# Fitting a nanobody to the helical face of FliT

The site on FliT, a flagellar biosynthesis regulator from Erwiniaceae, posed a problem of mixed chemistry. Its helices displayed leucine, isoleucine, valine and methionine close beside arginines and acidic side chains. A binder had to cover that nonpolar surface while accommodating charges of both signs.

Target sequence: MSHLPHVFETYQHLLSLSQNMLRLANDGEWDALIATEVDYVSAVEKMALVTQKHSLSDRTLQQIRPVLRHLIDNETEVKRLLQQRQDELSRLIAGSTTQRNVLHAYGNLSGQLLMPHDHN

Starting nanobody, numbered sequentially along its chain: QVQLVESGGGLVQAGGSLRLSCAVSGRTSDITAIGWFRQAPGKEREFVATIYDSLGLRLYADSVKGRFTISRDTAKNMVFLQMNSLKIEDTALYYCAVEVYGSKSGGDNGDDFDYWGQGTQVTVSS

In silico complex, binder last:
């Protein structure tokens, strides 16, 4: 109960980052997307800690689950757009070393954003 | 299409434990969340637990928190629900369900996941 405003603020911040990343990917602003990735990964970790650490009511959980679906749908679409970009660059890779370096960076970004946390 | 098969249900005394399994097959690459729901006779289906792999997040209904644990075996496309300290009120038909990217089934803000198993019965006796 006492942490409810903090929980919703954490989710709203993460959603804002997620929507901005989707916009950057749709607009083809790949360098800006890569630069934003660190903030997004940090925000996901914070959201997971806040959600798992606090005792949230079933009503609150019902309110955050649609947000989680939106976040994951956005991550999936960003990954799809990055894969399309990576495929496009692969067709051009014979042209320069710079394009190979960019392709490697995009592949790492996609893996970092969409890899599940390994909690055994 | 995604196919879900639950197993591990049965009769158990109060205070006991059961482990439910859900085998997931078909087009699994688009699965974004996997969860467990339950429905007791005369009651609405209720959320039990969900795992969101890409976010590293597990959610539990308040009534099961601390007693139930959702987990997965990524190599086998299996999801499990370990149920400890079972109570009579845990008696229900337990469903495995998945959310899939690009599906329209969740558009009504519901607890509706996109694909559901047939369920496995858990009966807790005193």
């Amino acid at each position: 109960m006492s942490h409810l405003p903090h929980v919703f603020e954490t989710y709203q911040h993460l959603l804002s980052l997620s929507q901005n990343m989707l916009r950057l990917a749709n607009d083809g602003e790949w360098d800006a997307l890569i630069a934003t990735e660190v903030d997004y990964v940090s925000a996901v970790e914070k959201m997971a800690l806040v959600t798992q650490k606090h005792s949230l009511s079933d009503r609150t959980l019902q309110q955050i689950r649609p947000v989680l679906r939106h976040l994951i749908d956005n991550e999936t679409e960003v990954k799809r757009l990055l894969q399309q970009r990576q495929d496009e660059l692969s067709r051009l890779i014979a042209g320069s070393t710079t394009q190979r370096n960019v392709l490697h960076a995009y592949g790492n970004l996609s893996g970092q954003l969409l890899m599940p946390h390994d909690h055994n | 299409q995604v196919q879900l098969v639950e197993s591990g249900g049965g009769l158990v005394q109060a205070g006991g434990s059961l482990r439910l399994s859900c085998a997931v097959s078909g087009r699994t690459s688009d699965i974004t969340a996997i969860g467990w729901f339950r429905q007791a006779p005369g009651k609405e289906r209720e959320f039990v637990a969900t795992i969101y792999d890409s976010l590293g997040l597990r959610l539990y209904a308040d009534s099961v928190k601390g007693r139930f644990t959702i987990s997965r075996d990524t190599a086998k496309n299996m999801v499990f629900l370990q149920m400890n300290s079972l109570k009579i009120e845990d008696t229900a038909l337990y469903y495995c369900a998945v959310e899939v990217y690009g599906s329209k089934s969740g558009g009504d803000n519901g607890d509706d996941f996109d694909y559901w198993g047939q369920g496995t019965q858990v009966t807790v006796s005193s």

All structures here were computed, so every effect on binding is a prediction rather than a measurement. Each mutant was built on, and compared with, the best design so far, called the incumbent. Swaps always refer to the nanobody.

## L57M+D111Y

Predicted affinity following L57M+D111Y turned out about the same, and the starting design stayed. In CDR2, methionine kept the contacts of leucine with target M47, A48, T51 and L68, as suited a flexible nonpolar chain of similar size. In CDR3, Y111 gave up the salt bridge from D111 to target R65 and found no lasting partner, suggesting that this particular bridge was dispensable.

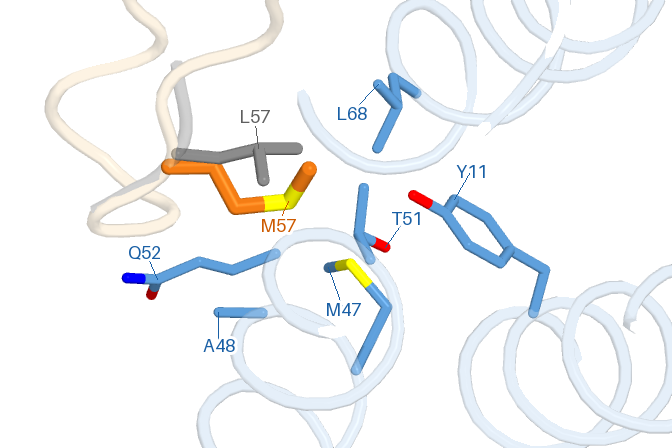
L57M beside target M47, A48, T51 and L68, with the old side chain gray, the new one orange and target residues blue. Each close-up shows one of several predicted models, with close polar atoms joined by dashes; a bond that most other predictions lack is treated as absent in the text.

## E99M+Y101G

Given E99M+Y101G, the mutant was expected to surpass the incumbent, and both CDR3 swaps were carried forward. E99 had rested against target R69; methionine kept that contact and reached target I72 too. Glycine only grazed target D73 and T76, surrendering the tyrosine's packing there and its hydrogen bond to target E77. Added nonpolar contact or a less crowded loop could have outweighed that loss.

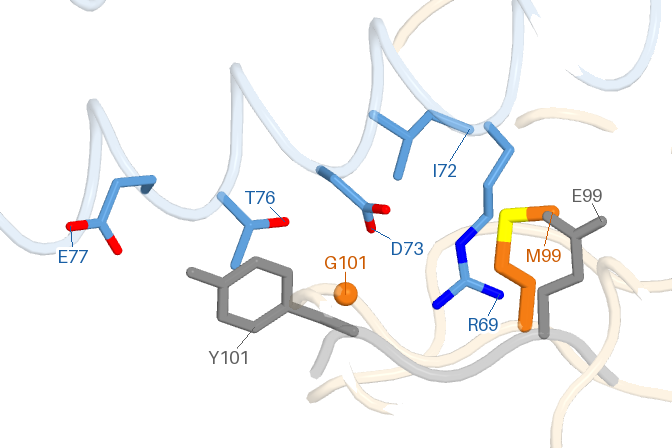
E99M+Y101G near target R69, I72, D73, T76 and E77.

## Y52F+L55E

Bearing Y52F+L55E, the binder was predicted to bind far less strongly, and the pair was dropped. It could not be placed reliably on the target. In CDR2, Y52 had lain against target L68 and I72, and L55 against those residues plus V44 and M47. Burying a carboxylate there was plausibly costly, though the lost tyrosine hydroxyl may also have mattered.

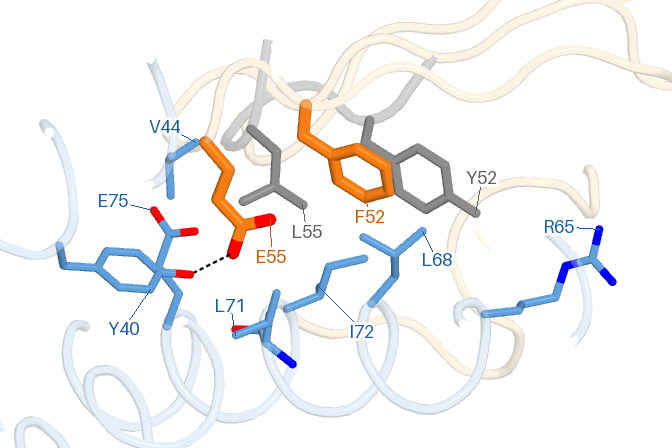
Y52F+L55E among target V44, L68, L71, I72 and E75.

## L57Y+V100E

Modelled affinity following L57Y+V100E was far lower, and the incumbent stood. No dependable complex emerged. Tyrosine may have fitted poorly where leucine had nestled among target M47, A48, T51 and L68. The other swap put a charge on a CDR3 residue engaged in a backbone hydrogen bond with target R69.

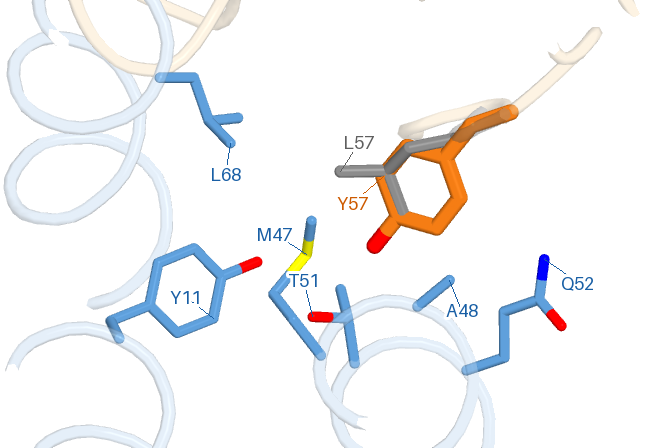
L57Y overlaid on the incumbent's pose, beside target M47, A48, T51 and L68.

## L57W+V100Q+G101Q

Given L57W+V100Q+G101Q, the mutant was expected to fall far short of the incumbent and was discarded. Its docking was too uncertain to reveal new contacts. Tryptophan asked still more room of the patch under binder L57, while the glutamines altered the CDR3 stretch facing target R69, D73 and T76. Either could have disrupted the fit.

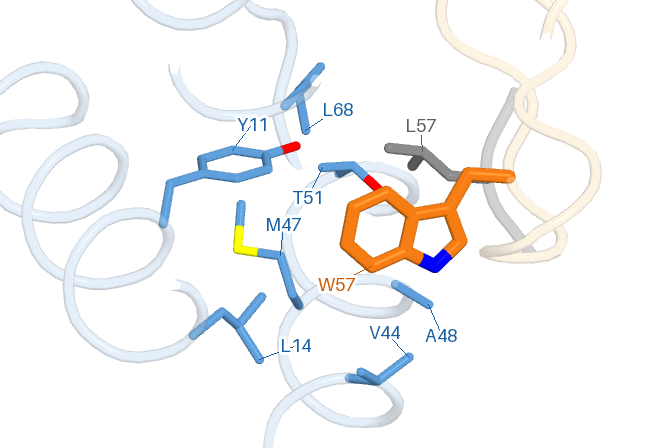
L57W beside target V44, M47, A48, T51 and L68.

## Y52T+L57T+M99W

Bearing Y52T+L57T+M99W, the binder was predicted to bind far more weakly and was not kept. The modelling settled on no trustworthy arrangement. Short, polar threonines probably left target M47, L68 and I72 poorly covered, and tryptophan added bulk where methionine had lain along target R69 and I72.

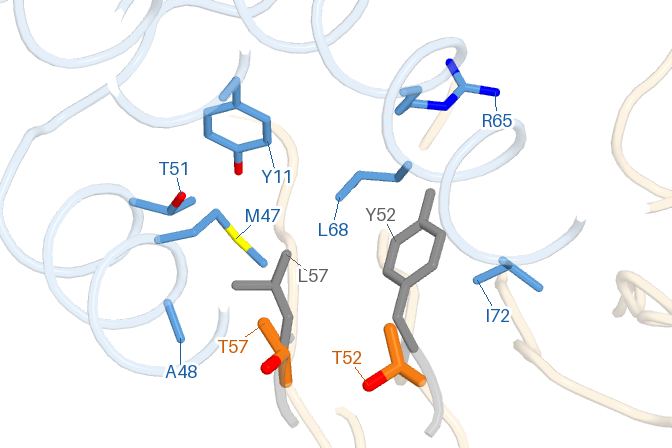
Y52T and L57T overlaid on the incumbent's pose, near target M47, T51, L68 and I72.

## T32K+D112E

Computed affinity following T32K+D112E turned out higher, making this the new incumbent. In CDR1, lysine preserved the threonine's contact with target I72. In CDR3, glutamate retained the aspartate's salt bridge to target R65 and backbone hydrogen bond to target R69, but its packing moved from R69 to R65. Binder V100 lost its backbone bond to R69. The longer acid may have met R65 more comfortably, although neither swap was tested alone.

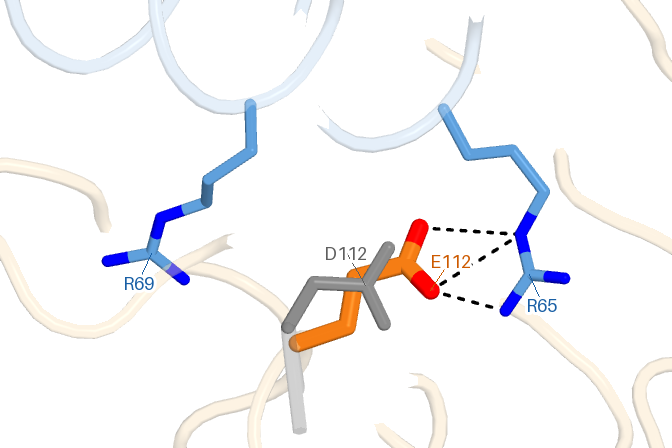
D112E beside target R65 and R69.

## Y52I+G102E

Given Y52I+G102E, the mutant was expected to fall short of the incumbent and was set aside. Isoleucine still touched target L68 and I72, but binder L55 lost both, and framework F47 lost target R65. E102 merely brushed target T76, without the backbone hydrogen bond that G102 had made to target D73. A subtly reseated CDR2 or an acid placed near D73 could have explained the decline.

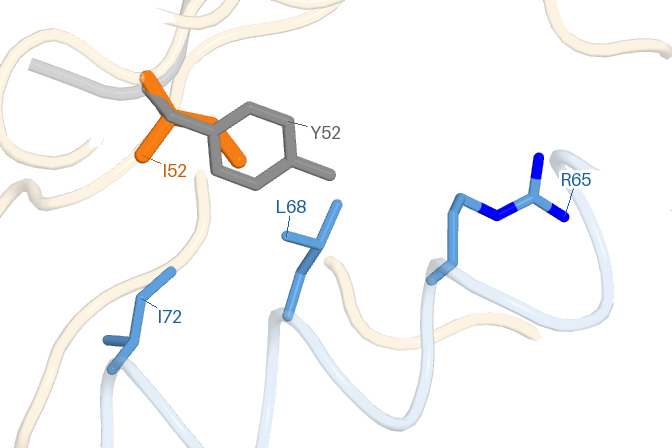
Y52I near target R65, L68 and I72.

## Y52F+L57F+E112L

Bearing Y52F+L57F+E112L, the binder was predicted to bind far less strongly, and the incumbent remained. No credible binding geometry was found. Leucine could not replace the salt bridge from E112 to target R65, and both CDR2 swaps altered residues seated on target L68. Making these positions greasier was evidently not enough.

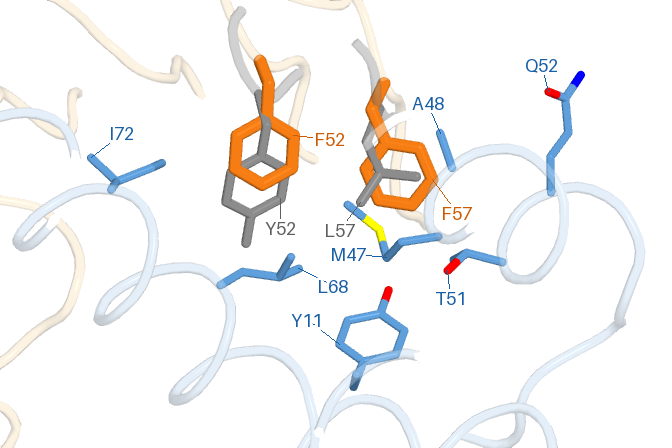
Y52F and L57F overlaid on the incumbent's pose, near target M47, A48, L68 and I72.

## G102S+G107D

Predicted affinity following G102S+G107D was essentially unchanged, so neither CDR3 swap was adopted. Serine preserved the backbone hydrogen bond to target D73, and position 107 stayed clear of the target as either residue. The interface had apparently gained and lost little.

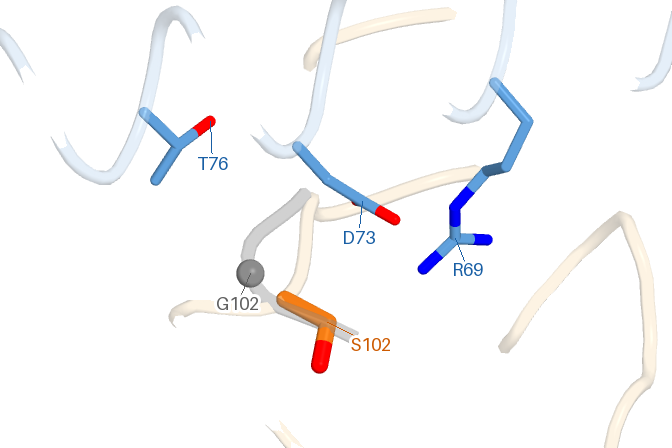
G102S near target R69, D73 and T76.

## R58I+M99E

Given R58I+M99E, the mutant was expected to trail the incumbent and went no further. In CDR2, R58 had lacked a stable partner, and isoleucine only skimmed target Q52. E99 kept the methionine's contacts and formed a salt bridge with target R69, but sat close to the like charge of target D73. The bridge to target R65 also passed from binder E112 to D111. Repulsion may have cancelled the benefit of the new ion pair.

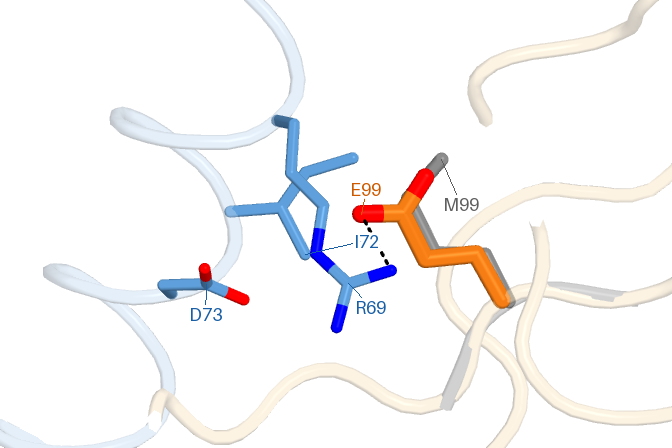
M99E beside target R69, I72 and D73.

## I51H+G56L+R58I

Bearing I51H+G56L+R58I, the binder was predicted to bind more strongly, and all three CDR2 swaps entered the incumbent. Glycine had scarcely reached target A48, whereas leucine lay against target V44 and E45. Positions 51 and 58 made no persistent target contact before or after. Binder L55 traded target V44 for L71, Y52 let go of target I72, and framework F47 and D62 gained target L61 and S57, respectively.

Wider nonpolar coverage was the simplest explanation, though the other swaps could have reshaped the loop. The presence of R58I here also pointed to M99E as the likelier liability in the preceding mutant.

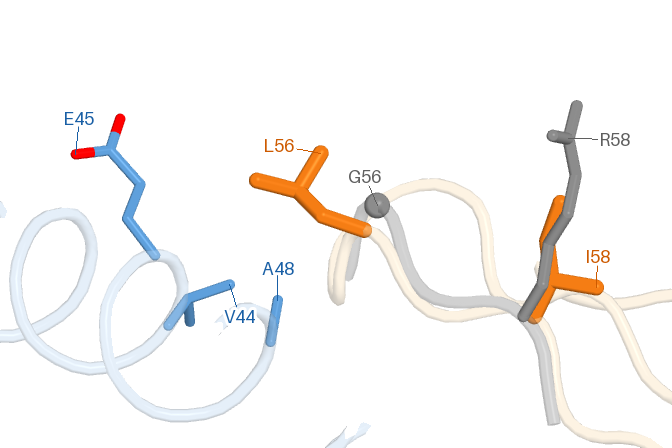
G56L and R58I near target V44, E45 and A48.

## Y52F+G101A

Modelled affinity following Y52F+G101A turned out far lower, and the pair was rejected. Phenylalanine kept target L68 and added I72, while alanine pressed against target T76. Elsewhere, binder L56 lost target E45, and D62 lost target S57 and a hydrogen bond to the backbone of target D58. These shifts did not readily explain so large a drop, and no target hydrogen bond had been evident for the Y52 hydroxyl.

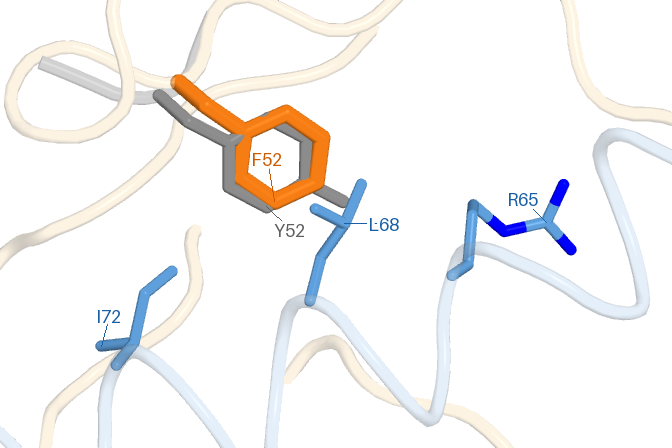
Y52F near target R65, L68 and I72.

## Y52V+G102S+E112S

Given Y52V+G102S+E112S, the mutant was expected to bind less well than the incumbent, which stayed. Valine touched target I72 instead of L68, and binder L55 lost both. S112 gave up the salt bridge to target R65 and the backbone bond to target R69, while S102 lacked the bond to target D73. Since G102S had been tolerated earlier, the other swaps were the stronger suspects.

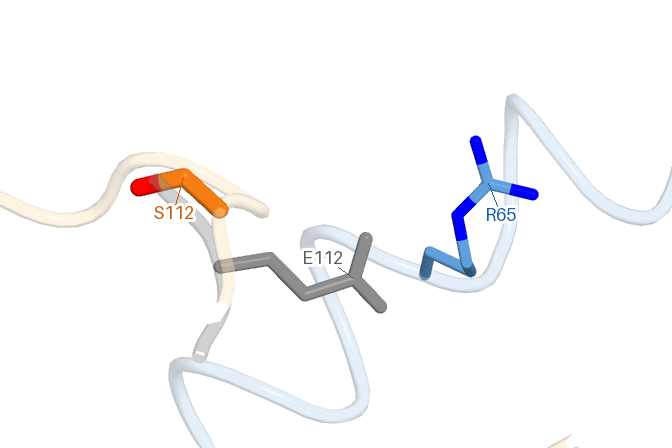
E112S beside target R65.

## L55Y+G101S+N109F

Bearing L55Y+G101S+N109F, the binder was predicted to bind far less strongly and was abandoned. Tyrosine kept target L68 and I72, exchanged L71 for V44 and M47, and hydrogen-bonded to target E75. However, binder S54 lost its own bond to E75, and binder L56 lost V44, so the ring seemed to displace its neighbors. In CDR3, S101 met target T76, and the previously unengaged position 109 only grazed target P66.

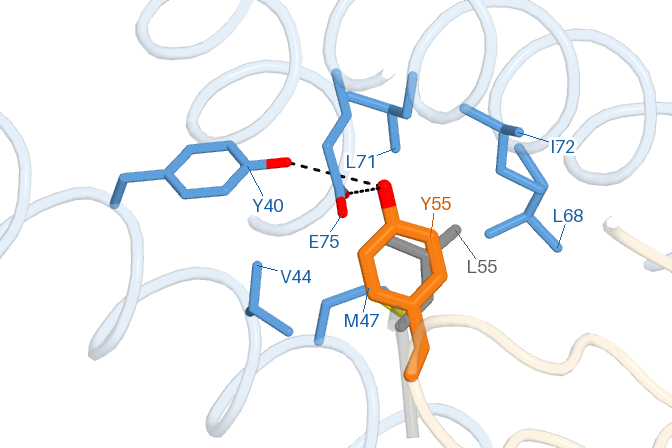
L55Y among target V44, M47, L68, L71, I72 and E75.

## L57K+G101F

Computed affinity following L57K+G101F was far lower, leaving the incumbent in place. Lysine held none of the leucine's contacts with target M47, A48, T51 and L68, consistent with a charge avoiding burial. F101 reached target D73, T76 and E77, but the nanobody shifted position. Binder S54 lost its bond to target E75, and L55 came away from target L68 and L71.

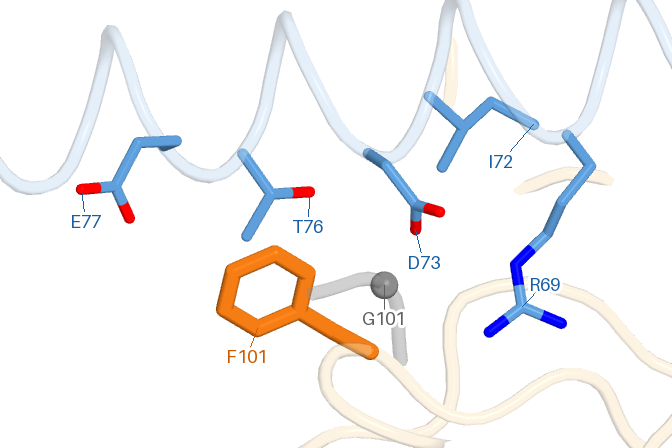
G101F near target R69, I72, D73, T76 and E77.

## G101P+K104E

Given G101P+K104E, the mutant was expected roughly to equal the incumbent and did not replace it. Proline settled against target I72 and T76, while binder G102 lost its backbone bond to target D73, a plausible even trade. E104 lacked even the lysine's faint contact with D73. This tolerance showed that position 101 did not strictly require glycine.

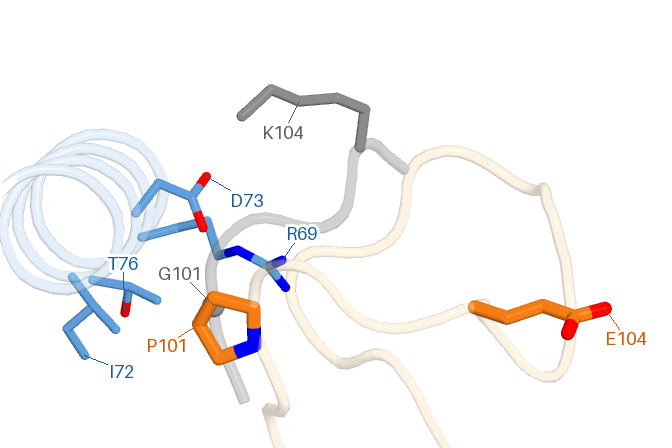
G101P+K104E near target R69, I72, D73 and T76.

## The resulting design and what FliT wanted

The best design carried T32K+I51H+G56L+R58I+E99M+Y101G+D112E. It had a confidently modelled interface and was predicted to bind far better than the start.

Final sequence: QVQLVESGGGLVQAGGSLRLSCAVSGRTSDIKAIGWFRQAPGKEREFVATHYDSLLLILYADSVKGRFTISRDTAKNMVFLQMNSLKIEDTALYYCAVMVGGSKSGGDNGDEFDYWGQGTQVTVSS

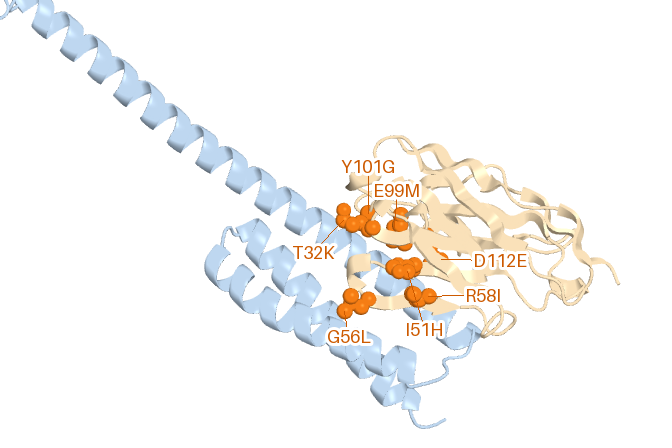
The whole final complex, with the target pale blue, the binder pale orange and side chains that differ from the start as orange spheres.

The predictions favored medium-sized aliphatic side chains in CDR2: binder L55 against target L68, L71 and I72, binder L56 against target V44 and E45, and binder L57 against target M47, A48, T51 and L68. Methionine was tolerated at 57. Binder Y52 on target L68 looked worth keeping, as did the S54 hydrogen bond to target E75, while framework F47 covered target L61 and R65.

In CDR3, the models favored acids facing the arginines, with binder E112 paired to target R65 and D114 to target R69. They preferred methionine at 99, spanning target R69 and I72, and glycine or proline at 101.

The choices to avoid were charges or aromatic rings at binder 55 and 57, an acid at 99 or 102 near target D73, replacement of Y52 and loss of the acid at 112. Because swaps always came in combination, these were inferred patterns. Extra contacts often accompanied weaker predicted binding when established neighbors lost theirs.